Biochemist: The target is a DUF2384 domain-containing protein from Deinococcus, possibly just one domain of it. Its sequence is: MNAHAHSQQPQAPRADLARILETEDYSLENIEAVALSLGGRQGADHFLNKRFPELGGRTPEEAVNDGDGEGVMYFLLRF

Our starting antibody Fv is: VH: QVQLQQPGAELVKPGASVKLSCKASGYTLLIDFIHWVKQRPGHGLEWIGEILLFMGRSNYNEKIQKKATLTADKSSSTAFMQLSSLTSEDSAVYYCARWQRLNKTFVWGAGTTVTVSS VL: DILLTQSPAILSVSPGERVSFSCRASQSVDDYFHWYQQRTNGSPRLLIKYVNILESGIPSRFSGSGSGTDFTLSINSVESEDIANYYCQQTYGMSNTFGSGTKLEIK

Here is the predicted structure of the unmutated complex.
């Protein structure tokens, strides 16, 4: 279901994560949505704006644009 | 309540392969990792690798010789580790441990004792 | 390739004494640092997570401290049930390593 349509409606965080991950859509939008669910705005901003050696020195956005959105999501879920 | 179920023991011959299972119960494992840890008798803990059950994607300890292949069956919430070309050096207890991302904690299985006997 | 060095290898103390376990990381692991207890024939048991957060069900006599590269586990009054091996672990980034362990013995 559409997570953006319910951003103002409380939902269980695990239910939102499960729905996003089942799409297997590793876009930056979905990575940000998962990051917000795991660590709030501050945690998500810290993750999204940082270069990681684990991503080859790239930011999450750069890695997604290179086609490695799955790797970014994997790293975020490990983190 | 979350538990990890591992078979208690495996007796295998040198040169053979063995496939160890780690079944998670109690919760859906969408975002959790299963880690595998080796402990030889009288030795410490050695991290082998991890698998994200949702993706079936693995990350291995690059500092040790690769003996293990990690796989997952998310429909049964079960992770597997296949150990190949077994020698006496592979006799150990093999633990699985579940990283619960939302609770930020590890839950450990009881371990499987693998004995490689010639 | 983050190495964890535990010292000493063996601690021998009397019941009721305070004891401290040391672990040093070869580079900063931020707060992704944990402590485990393992009794003879038992599975590892998480004691302290993220440097100083006590895991549910762990007695309050256990505590953790440190930052970056130097970390300490403390037991403020050792009991006989604390006879075990103690391991540090880091989970920073894509890495996961354990220290070599410290054995706690009761005199």
């Amino acid at each position: 279901m559409n997570a953006h349509a319910h951003s103002q409606q409380p939902q269980a965080p695990r239910a939102d994560l499960a729905r996003i991950l089942e799409t297997e859509d590793y876009s930056l939008e979905n990575i940000e949505a998962v990051a917000l669910s795991l660590g709030g705005r501050q945690g998500a901003d810290h993750f999204l704006n940082k270069r990681f050696p684990e991503l080859g020195g790239r930011t999450p956005e750069e890695a997604v644009n290179d086609g490695d959105g799955e790797g970014v999501m994997y790293f975020l879920l490990r983190f | 309540q979350v538990q990890l179920q591992q078979p208690g023991a495996e007796l295998v011959k040198p040169g053979a392969s063995v496939k160890l299972s780690c079944k998670a119960s109690g919760y859906t494992l969408l975002i959790d990792f299963i880690h595998w840890v080796k402990q030889r008798p009288g030795h410490g803990l050695e991290w082998i690798g991890e698998i994200l059950l949702f993706m079936g994607r693995s990350n291995y300890n690059e500092k040790i010789q690769k003996k293990a292949t990690l796989t997952a069956d998310k429909s049964s919430s079960t992770a597997f580790m296949q150990l190949s070309s077994l020698t006496s050096e592979d006799s150990a207890v093999y633990y699985c441990a579940r990283w619960q991302r939302l609770n930020k904690t590890f839950v450990w299985g009881a371990g499987t004792t693998v004995t490689v006997s010639s | 390739d983050i190495l964890l060095t535990q010292s000493p290898a063996i601690l021998s103390v009397s019941p009721g004494e305070r004891v401290s376990f040391s672990c040093r990381a070869s580079q900063s692991v931020d707060d992704y640092f944990h402590w485990y207890q393992q009794r003879t024939n038992g599975s590892p048991r998480l004691l302290i997570k993220y440097v100083n957060i006590l895991e549910s069900g762990i007695p309050s006599r256990f505590s953790g401290s440190g930052s970056g590269t130097d970390f300490t586990l403390s037991i403020n009054s050792v009991e006989s049930e604390d006879i075990a091996n103690y391991y540090c672990q880091q989970t920073y980034g894509m890495s996961n390593t354990f220290g070599s362990g410290t054995k706690l013995e009761i005199k």

What is the site like?

Structural biologist: It is mostly helical, mixing hydrophobic and charged side chains. All the structures and binding effects we discuss are computed rather than measured. Numbering is sequential along each chain; antibody residues carry HC or LC, for heavy or light chain, and unlabelled residues are the target's.

Biochemist: The first design combines HC F54L and HC R101V. In CDR-H2, HC Phe54 touches Leu21 and Tyr26. In CDR-H3, HC Arg101 touches Leu38, Leu77 and Phe79 and hydrogen-bonds to the Leu76 and Leu77 backbone. Might this be a weaker binder?

Structural biologist: It is predicted to be stronger, in fact, so both mutations carry forward. HC Leu54 keeps Leu21, HC Val101 keeps Leu77, and HC Lys104 and LC Tyr50 gain hydrogen bonds to the Phe79 backbone. Valine may suit this greasy patch better than a charge, though neither mutation is isolated.

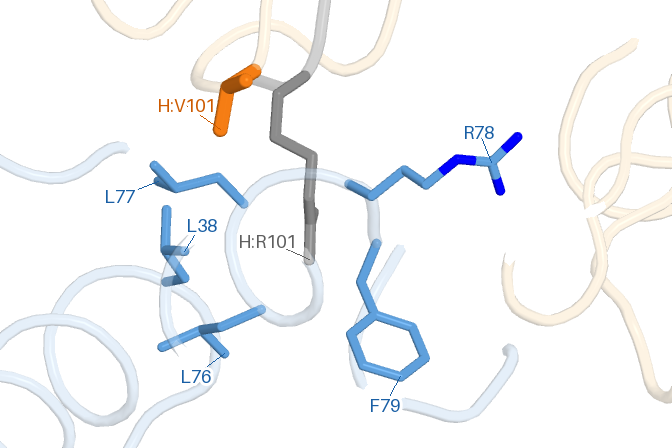
HC R101V near Leu38, Leu77 and Phe79, with the old side chain gray, the new one orange and target residues blue. Only one of the repeated predictions is pictured each time, with dashes for its possible hydrogen bonds; a bond that most other predictions lack is treated as absent in the text.

Biochemist: LC Ser95, in CDR-L3, hydrogen-bonds to Arg78 through its backbone. Any binding benefit from LC S95L?

Structural biologist: None; it's a predicted liability. The bond disappears, perhaps because the bulkier leucine shifts the loop.

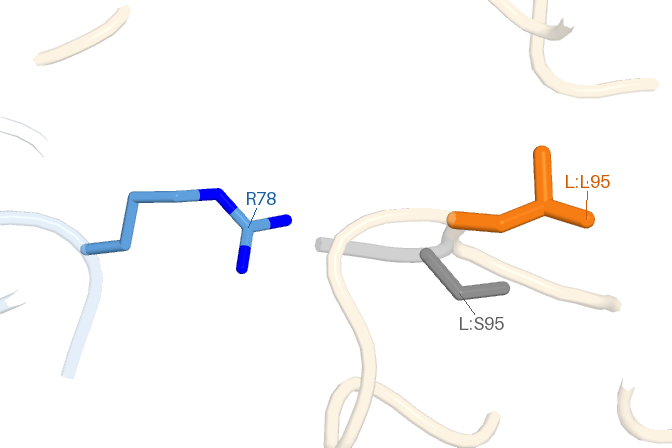
LC S95L beside Arg78.

Biochemist: HC Arg57 salt-bridges Glu70 and touches Tyr74, while CDR-L1's LC Tyr32 contacts His6 and Phe79. Would you keep or drop HC R57T with LC Y32P?

Structural biologist: Drop it; predicted binding suffers badly. Threonine retains only Tyr74, proline loses the target, and HC Glu50 and HC Asn59 stop packing against Tyr74. Proline may distort its loop, but the two effects can't be separated.

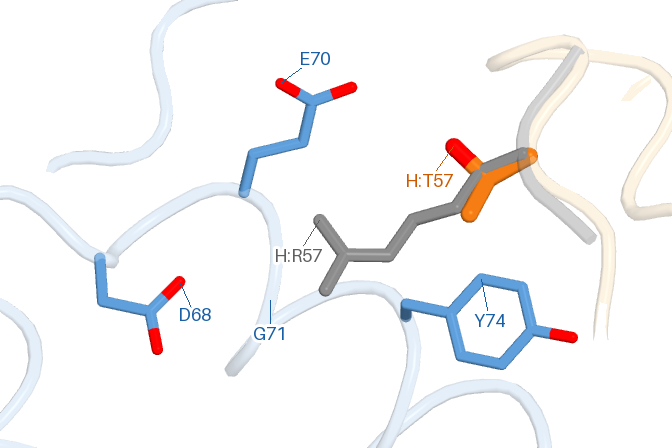
HC R57T near Glu70 and Tyr74.

Biochemist: HC Phe33, in CDR-H1, lies against Tyr74, Leu77 and Arg78. Does HC F33Q weaken binding?

Structural biologist: Yes, the prediction is weaker. Glutamine holds only Arg78, probably because a polar chain can't replace the ring's broad hydrophobic face.

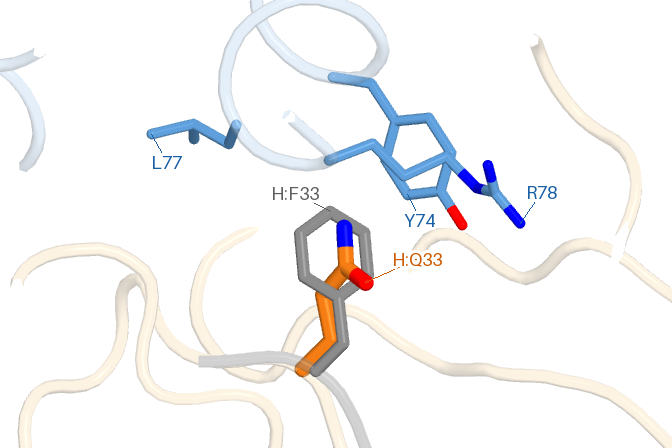
HC F33Q with Tyr74, Leu77 and Arg78.

Biochemist: HC Val101 touches Leu77, and LC Tyr32 meets His6 and Phe79. Any gain from HC V101L plus LC Y32F?

Structural biologist: No predicted gain, no harm, so neither is adopted. Leucine trades Leu77 for Leu38, and phenylalanine keeps both partners and adds Met1. These look like equivalent nonpolar contacts.

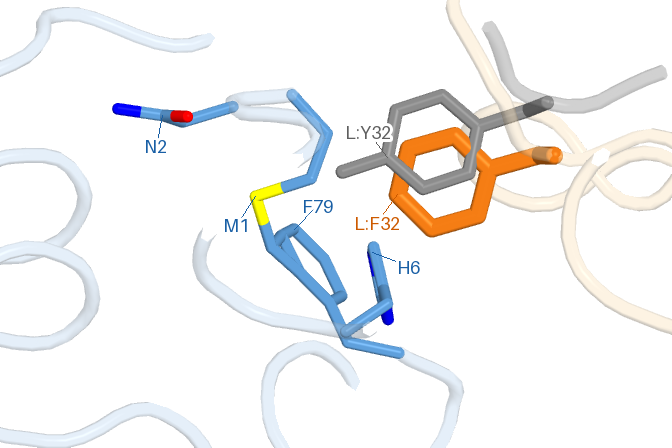
LC Y32F near Met1, His6 and Phe79.

Biochemist: HC Leu52, in CDR-H2, rests on Tyr74. Keep or drop HC L52H?

Structural biologist: Keep it; modelled binding improves, making this the best design so far. Histidine touches both Tyr74 and Leu77, while HC Ile31 gains Ala18, HC Leu54 gains Glu22 and HC Met55 gains Leu21. The flat ring may seat the loop better, even though HC Arg57 loses its salt bridge.

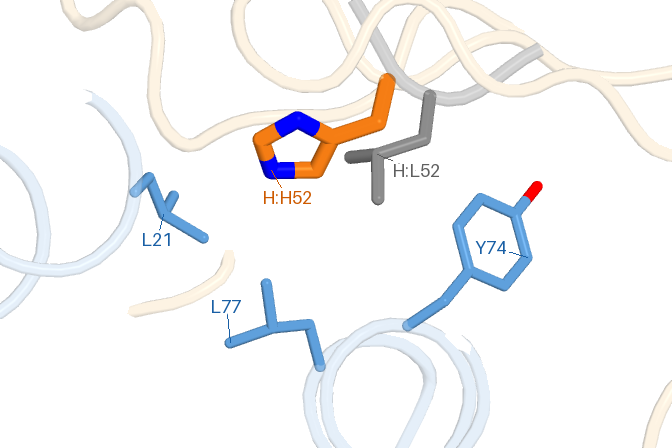
HC L52H with Leu21, Tyr74 and Leu77.

Biochemist: HC Gln100 has no stable contact, and HC Val101 now touches Leu38 and Leu77. Would HC Q100P with HC V101R bind more weakly?

Structural biologist: Yes, far more weakly by prediction. No reliable binding arrangement emerges, so I can't describe contacts. Proline could strain CDR-H3, or arginine could sit poorly among the leucines.

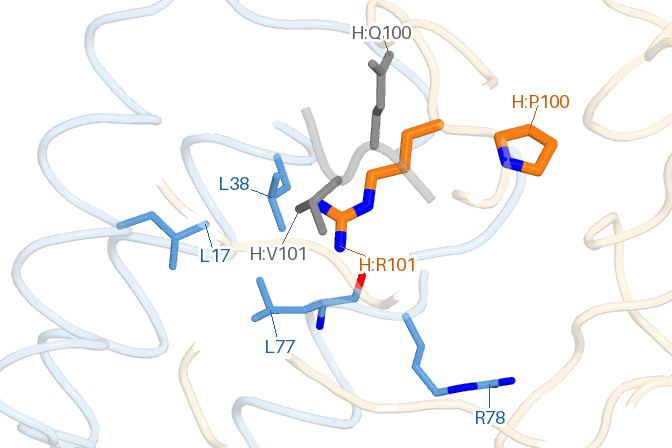
HC V101R and HC Q100P, laid onto the earlier design's pose, near Leu38 and Leu77.

Biochemist: HC Tyr27 makes no lasting contact; LC Tyr32 now hydrogen-bonds to Asn2 and touches His6 and Phe79. Any benefit from HC Y27R with LC Y32S?

Structural biologist: Neither benefit nor harm is predicted, and we leave them out. Neither new residue engages the target, suggesting that the LC Tyr32 contacts are dispensable.

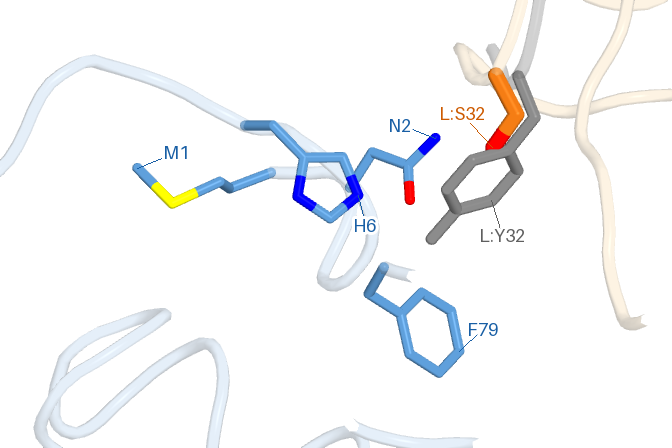
LC Y32S near Asn2, His6 and Phe79.

Biochemist: HC Glu50, in CDR-H2, hydrogen-bonds to Tyr74 and salt-bridges Arg78. Would you keep HC E50L?

Structural biologist: Drop it; computed binding suffers. Leucine still touches both, but can make neither polar bond, and LC Met94 loses Tyr74 and Phe75. HC Asn59 picks up a hydrogen bond to Tyr74, apparently too little to replace the carboxylate.

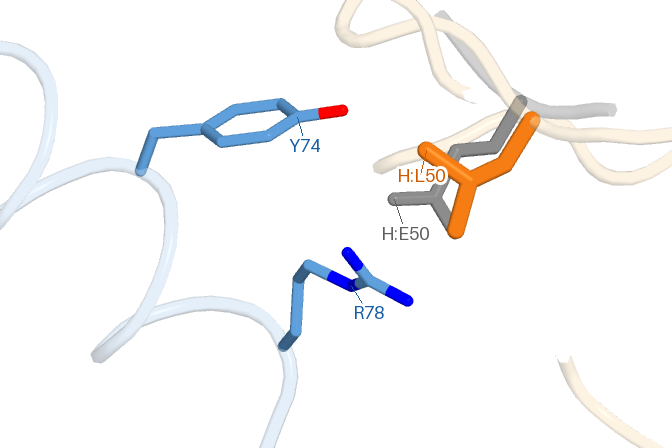
HC E50L with Tyr74 and Arg78.

Biochemist: HC Leu54 contacts Leu21 and Glu22, and HC Asn59 contacts Tyr74. I wonder whether HC L54Y with HC N59W makes a weaker binder.

Structural biologist: It does, in the prediction. Tyrosine keeps both partners, but tryptophan only grazes Tyr74, and LC Ser95 loses its bond to Arg78. The added bulk may displace the loops, though I can't say which mutation matters more.

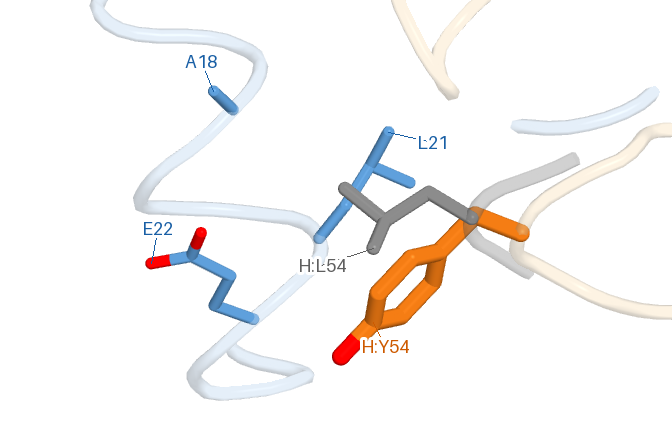
HC L54Y near Ala18, Leu21 and Glu22.

Biochemist: HC Ser58 only brushes Tyr74; CDR-L1's LC Asp31 touches Asn2 and hydrogen-bonds to His6. Do HC S58G and LC D31E help?

Structural biologist: They are predicted neither to help nor hurt, and aren't retained. Glycine stays peripheral, and glutamate keeps Asn2 but loses the His6 bond, which seems to matter little.

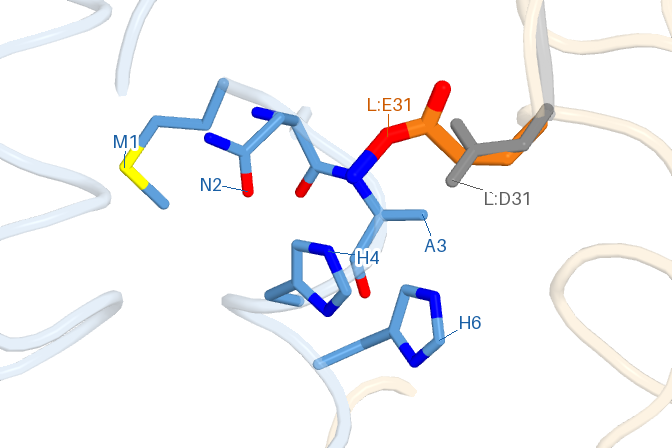
LC D31E near Asn2 and His6.

Biochemist: HC Leu29 touches Arg14, and HC Leu54 still meets Leu21 and Glu22. Keep or drop HC L29S with HC L54F?

Structural biologist: Either way; predicted binding hardly shifts, so the best design so far stands. Serine releases Arg14, HC Thr28 takes it up, and phenylalanine matches leucine's contacts. HC position 54 appears to accept either hydrophobe.

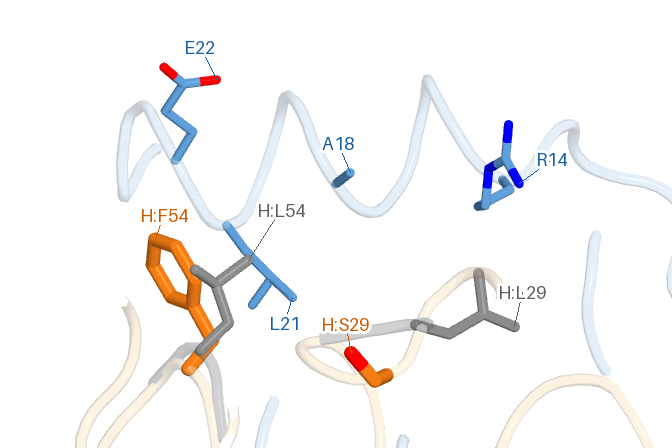
HC L54F and HC L29S near Arg14, Leu21 and Glu22.

Biochemist: LC Tyr32 has its contacts with Asn2, His6 and Phe79. Is LC Y32F alone weaker?

Structural biologist: Not weaker, just equivalent in the model, so tyrosine stays. Phenylalanine retains only Phe79, again suggesting that the target's N-terminal tail contributes little.

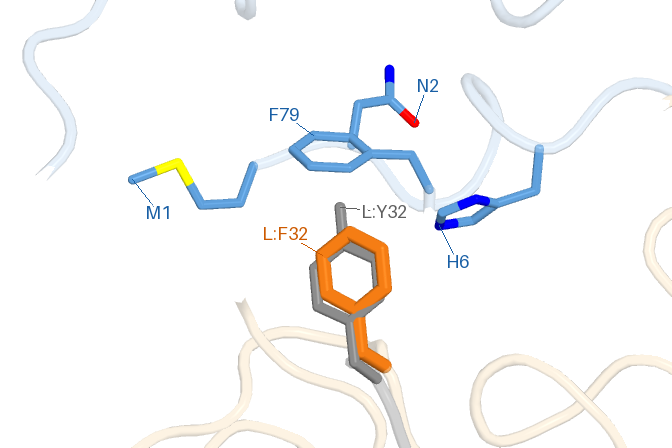
LC Y32F near Asn2, His6 and Phe79.

Biochemist: HC Ser58 skims Tyr74, and CDR-L3's LC Gly93 hydrogen-bonds to Arg78 through its backbone. Any benefit from HC S58I with LC G93W?

Structural biologist: None; the pair is predicted to hurt. Isoleucine remains marginal, tryptophan contacts Pro53 with the Arg78 bond gone, and HC His52 loses Tyr74 and Leu77. The loop may need glycine's small size, although that mutation isn't isolated.

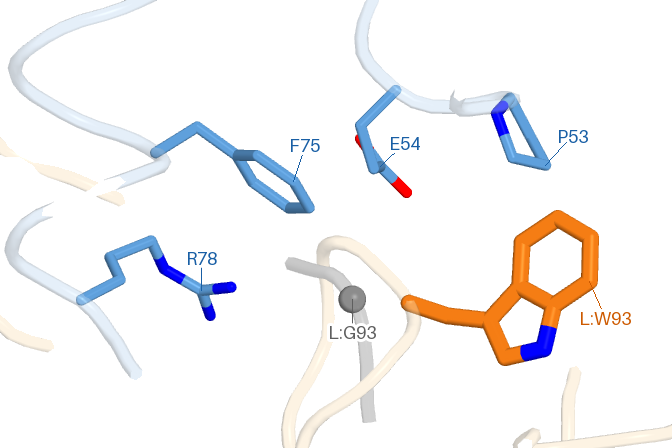
LC G93W near Pro53 and Arg78.

Biochemist: HC Val101 sits against Leu38 and Leu77, and LC Ser95 has its backbone bond to Arg78. Would you keep HC V101A with LC S95D?

Structural biologist: Drop it; predicted binding falls sharply. Alanine scarcely reaches the leucines, and aspartate scarcely reaches Arg78 despite its opposite charge. Lost packing and a disturbed CDR-L3 could both contribute.

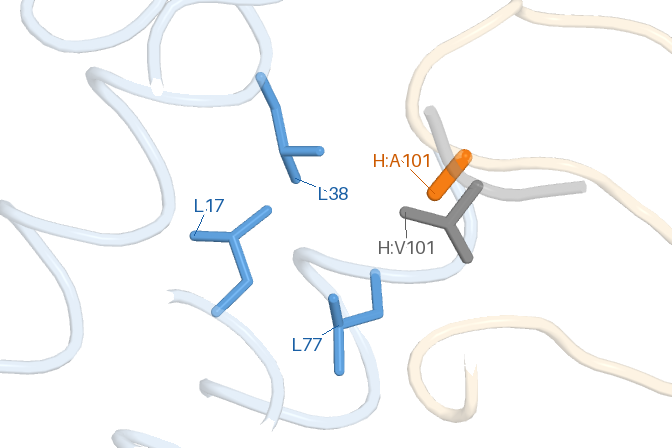
HC V101A near Leu17, Leu38 and Leu77.

Biochemist: CDR-H3's HC Trp99 hydrogen-bonds to the Leu77 backbone, while framework LC Lys49 has no steady partner. Do HC W99F and LC K49E weaken binding?

Structural biologist: No, it is predicted to be about equal, and neither goes forward. Glutamate stays out of contact and phenylalanine can't donate the bond, but HC Lys104 now bonds to the Leu77 backbone, possibly compensating.

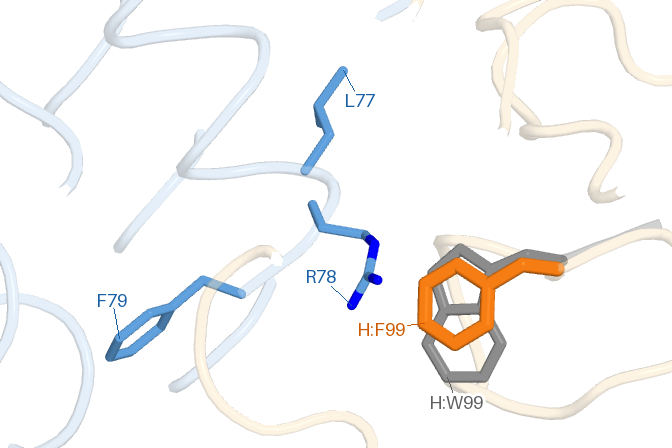
HC W99F with Leu77, Arg78 and Phe79.

Biochemist: LC Phe33, in CDR-L1, doesn't engage the target. Anything to gain from LC F33L?

Structural biologist: No gain or loss is predicted, so phenylalanine stays. Leucine makes no contact either, which probably explains it.

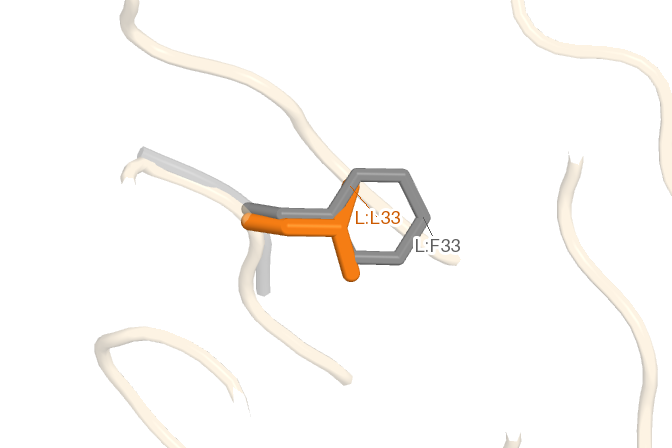
LC F33L, with no target residue close enough to draw.

Biochemist: CDR-H3's HC Leu102 touches Arg14, and LC Asp31 touches Asn2 and bonds to His6. Keep or drop HC L102F with LC D31T?

Structural biologist: Keep it; predicted binding improves. Phenylalanine reaches Pro13, Arg14, Leu17, Ser37 and Leu38, and HC Asn103 gains a hydrogen bond to Arg14. Threonine makes no stable contact. The larger ring filling space between helices is a plausible cause, but the mutations come only as a pair.

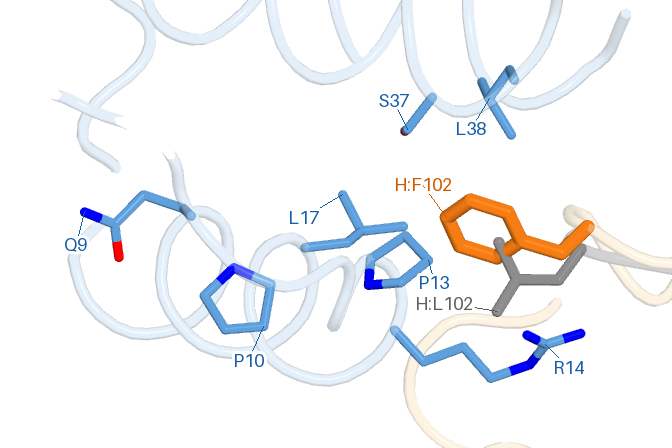
HC L102F among Pro13, Arg14, Leu17, Ser37 and Leu38.

Biochemist: Which design is best overall?

Structural biologist: That last one, carrying HC L52H, F54L, R101V and L102F with LC D31T. It is predicted to bind far better than the start, with a confidently modelled interface. Its sequence is: VH: QVQLQQPGAELVKPGASVKLSCKASGYTLLIDFIHWVKQRPGHGLEWIGEIHLLMGRSNYNEKIQKKATLTADKSSSTAFMQLSSLTSEDSAVYYCARWQVFNKTFVWGAGTTVTVSS VL: DILLTQSPAILSVSPGERVSFSCRASQSVDTYFHWYQQRTNGSPRLLIKYVNILESGIPSRFSGSGSGTDFTLSINSVESEDIANYYCQQTYGMSNTFGSGTKLEIK

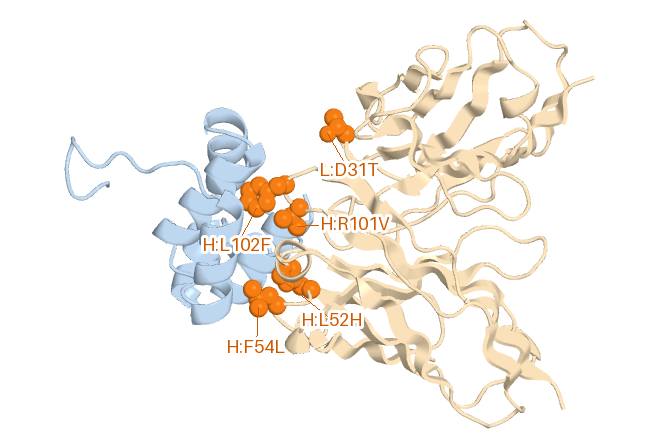
The final complex, target pale blue and binder pale orange, with side chains that differ from the start as orange spheres.

Biochemist: So what does this target want from a binder?

Structural biologist: The predictions favor a firm hold on Tyr74, Leu77 and Arg78: an aromatic ring at HC 33, a carboxylate at HC 50 and histidine over leucine at HC 52. Methionines at HC 55 and LC 94 flank Tyr74, though neither is varied here. Small residues at LC 93 and 95 appear to preserve the backbone bonds to Arg78.

With less certainty, because these mutations come in pairs, they favor a medium aliphatic side chain at HC 101, phenylalanine at HC 102 near Leu17 and Leu38, and leucine or phenylalanine at HC 54 against Leu21. Contacts with the N-terminal tail seem optional. Avoid a polar substitute like glutamine at HC 33, removing the charge at HC 50 and crowding CDR-L3, and be wary of prolines at HC 100 or LC 32.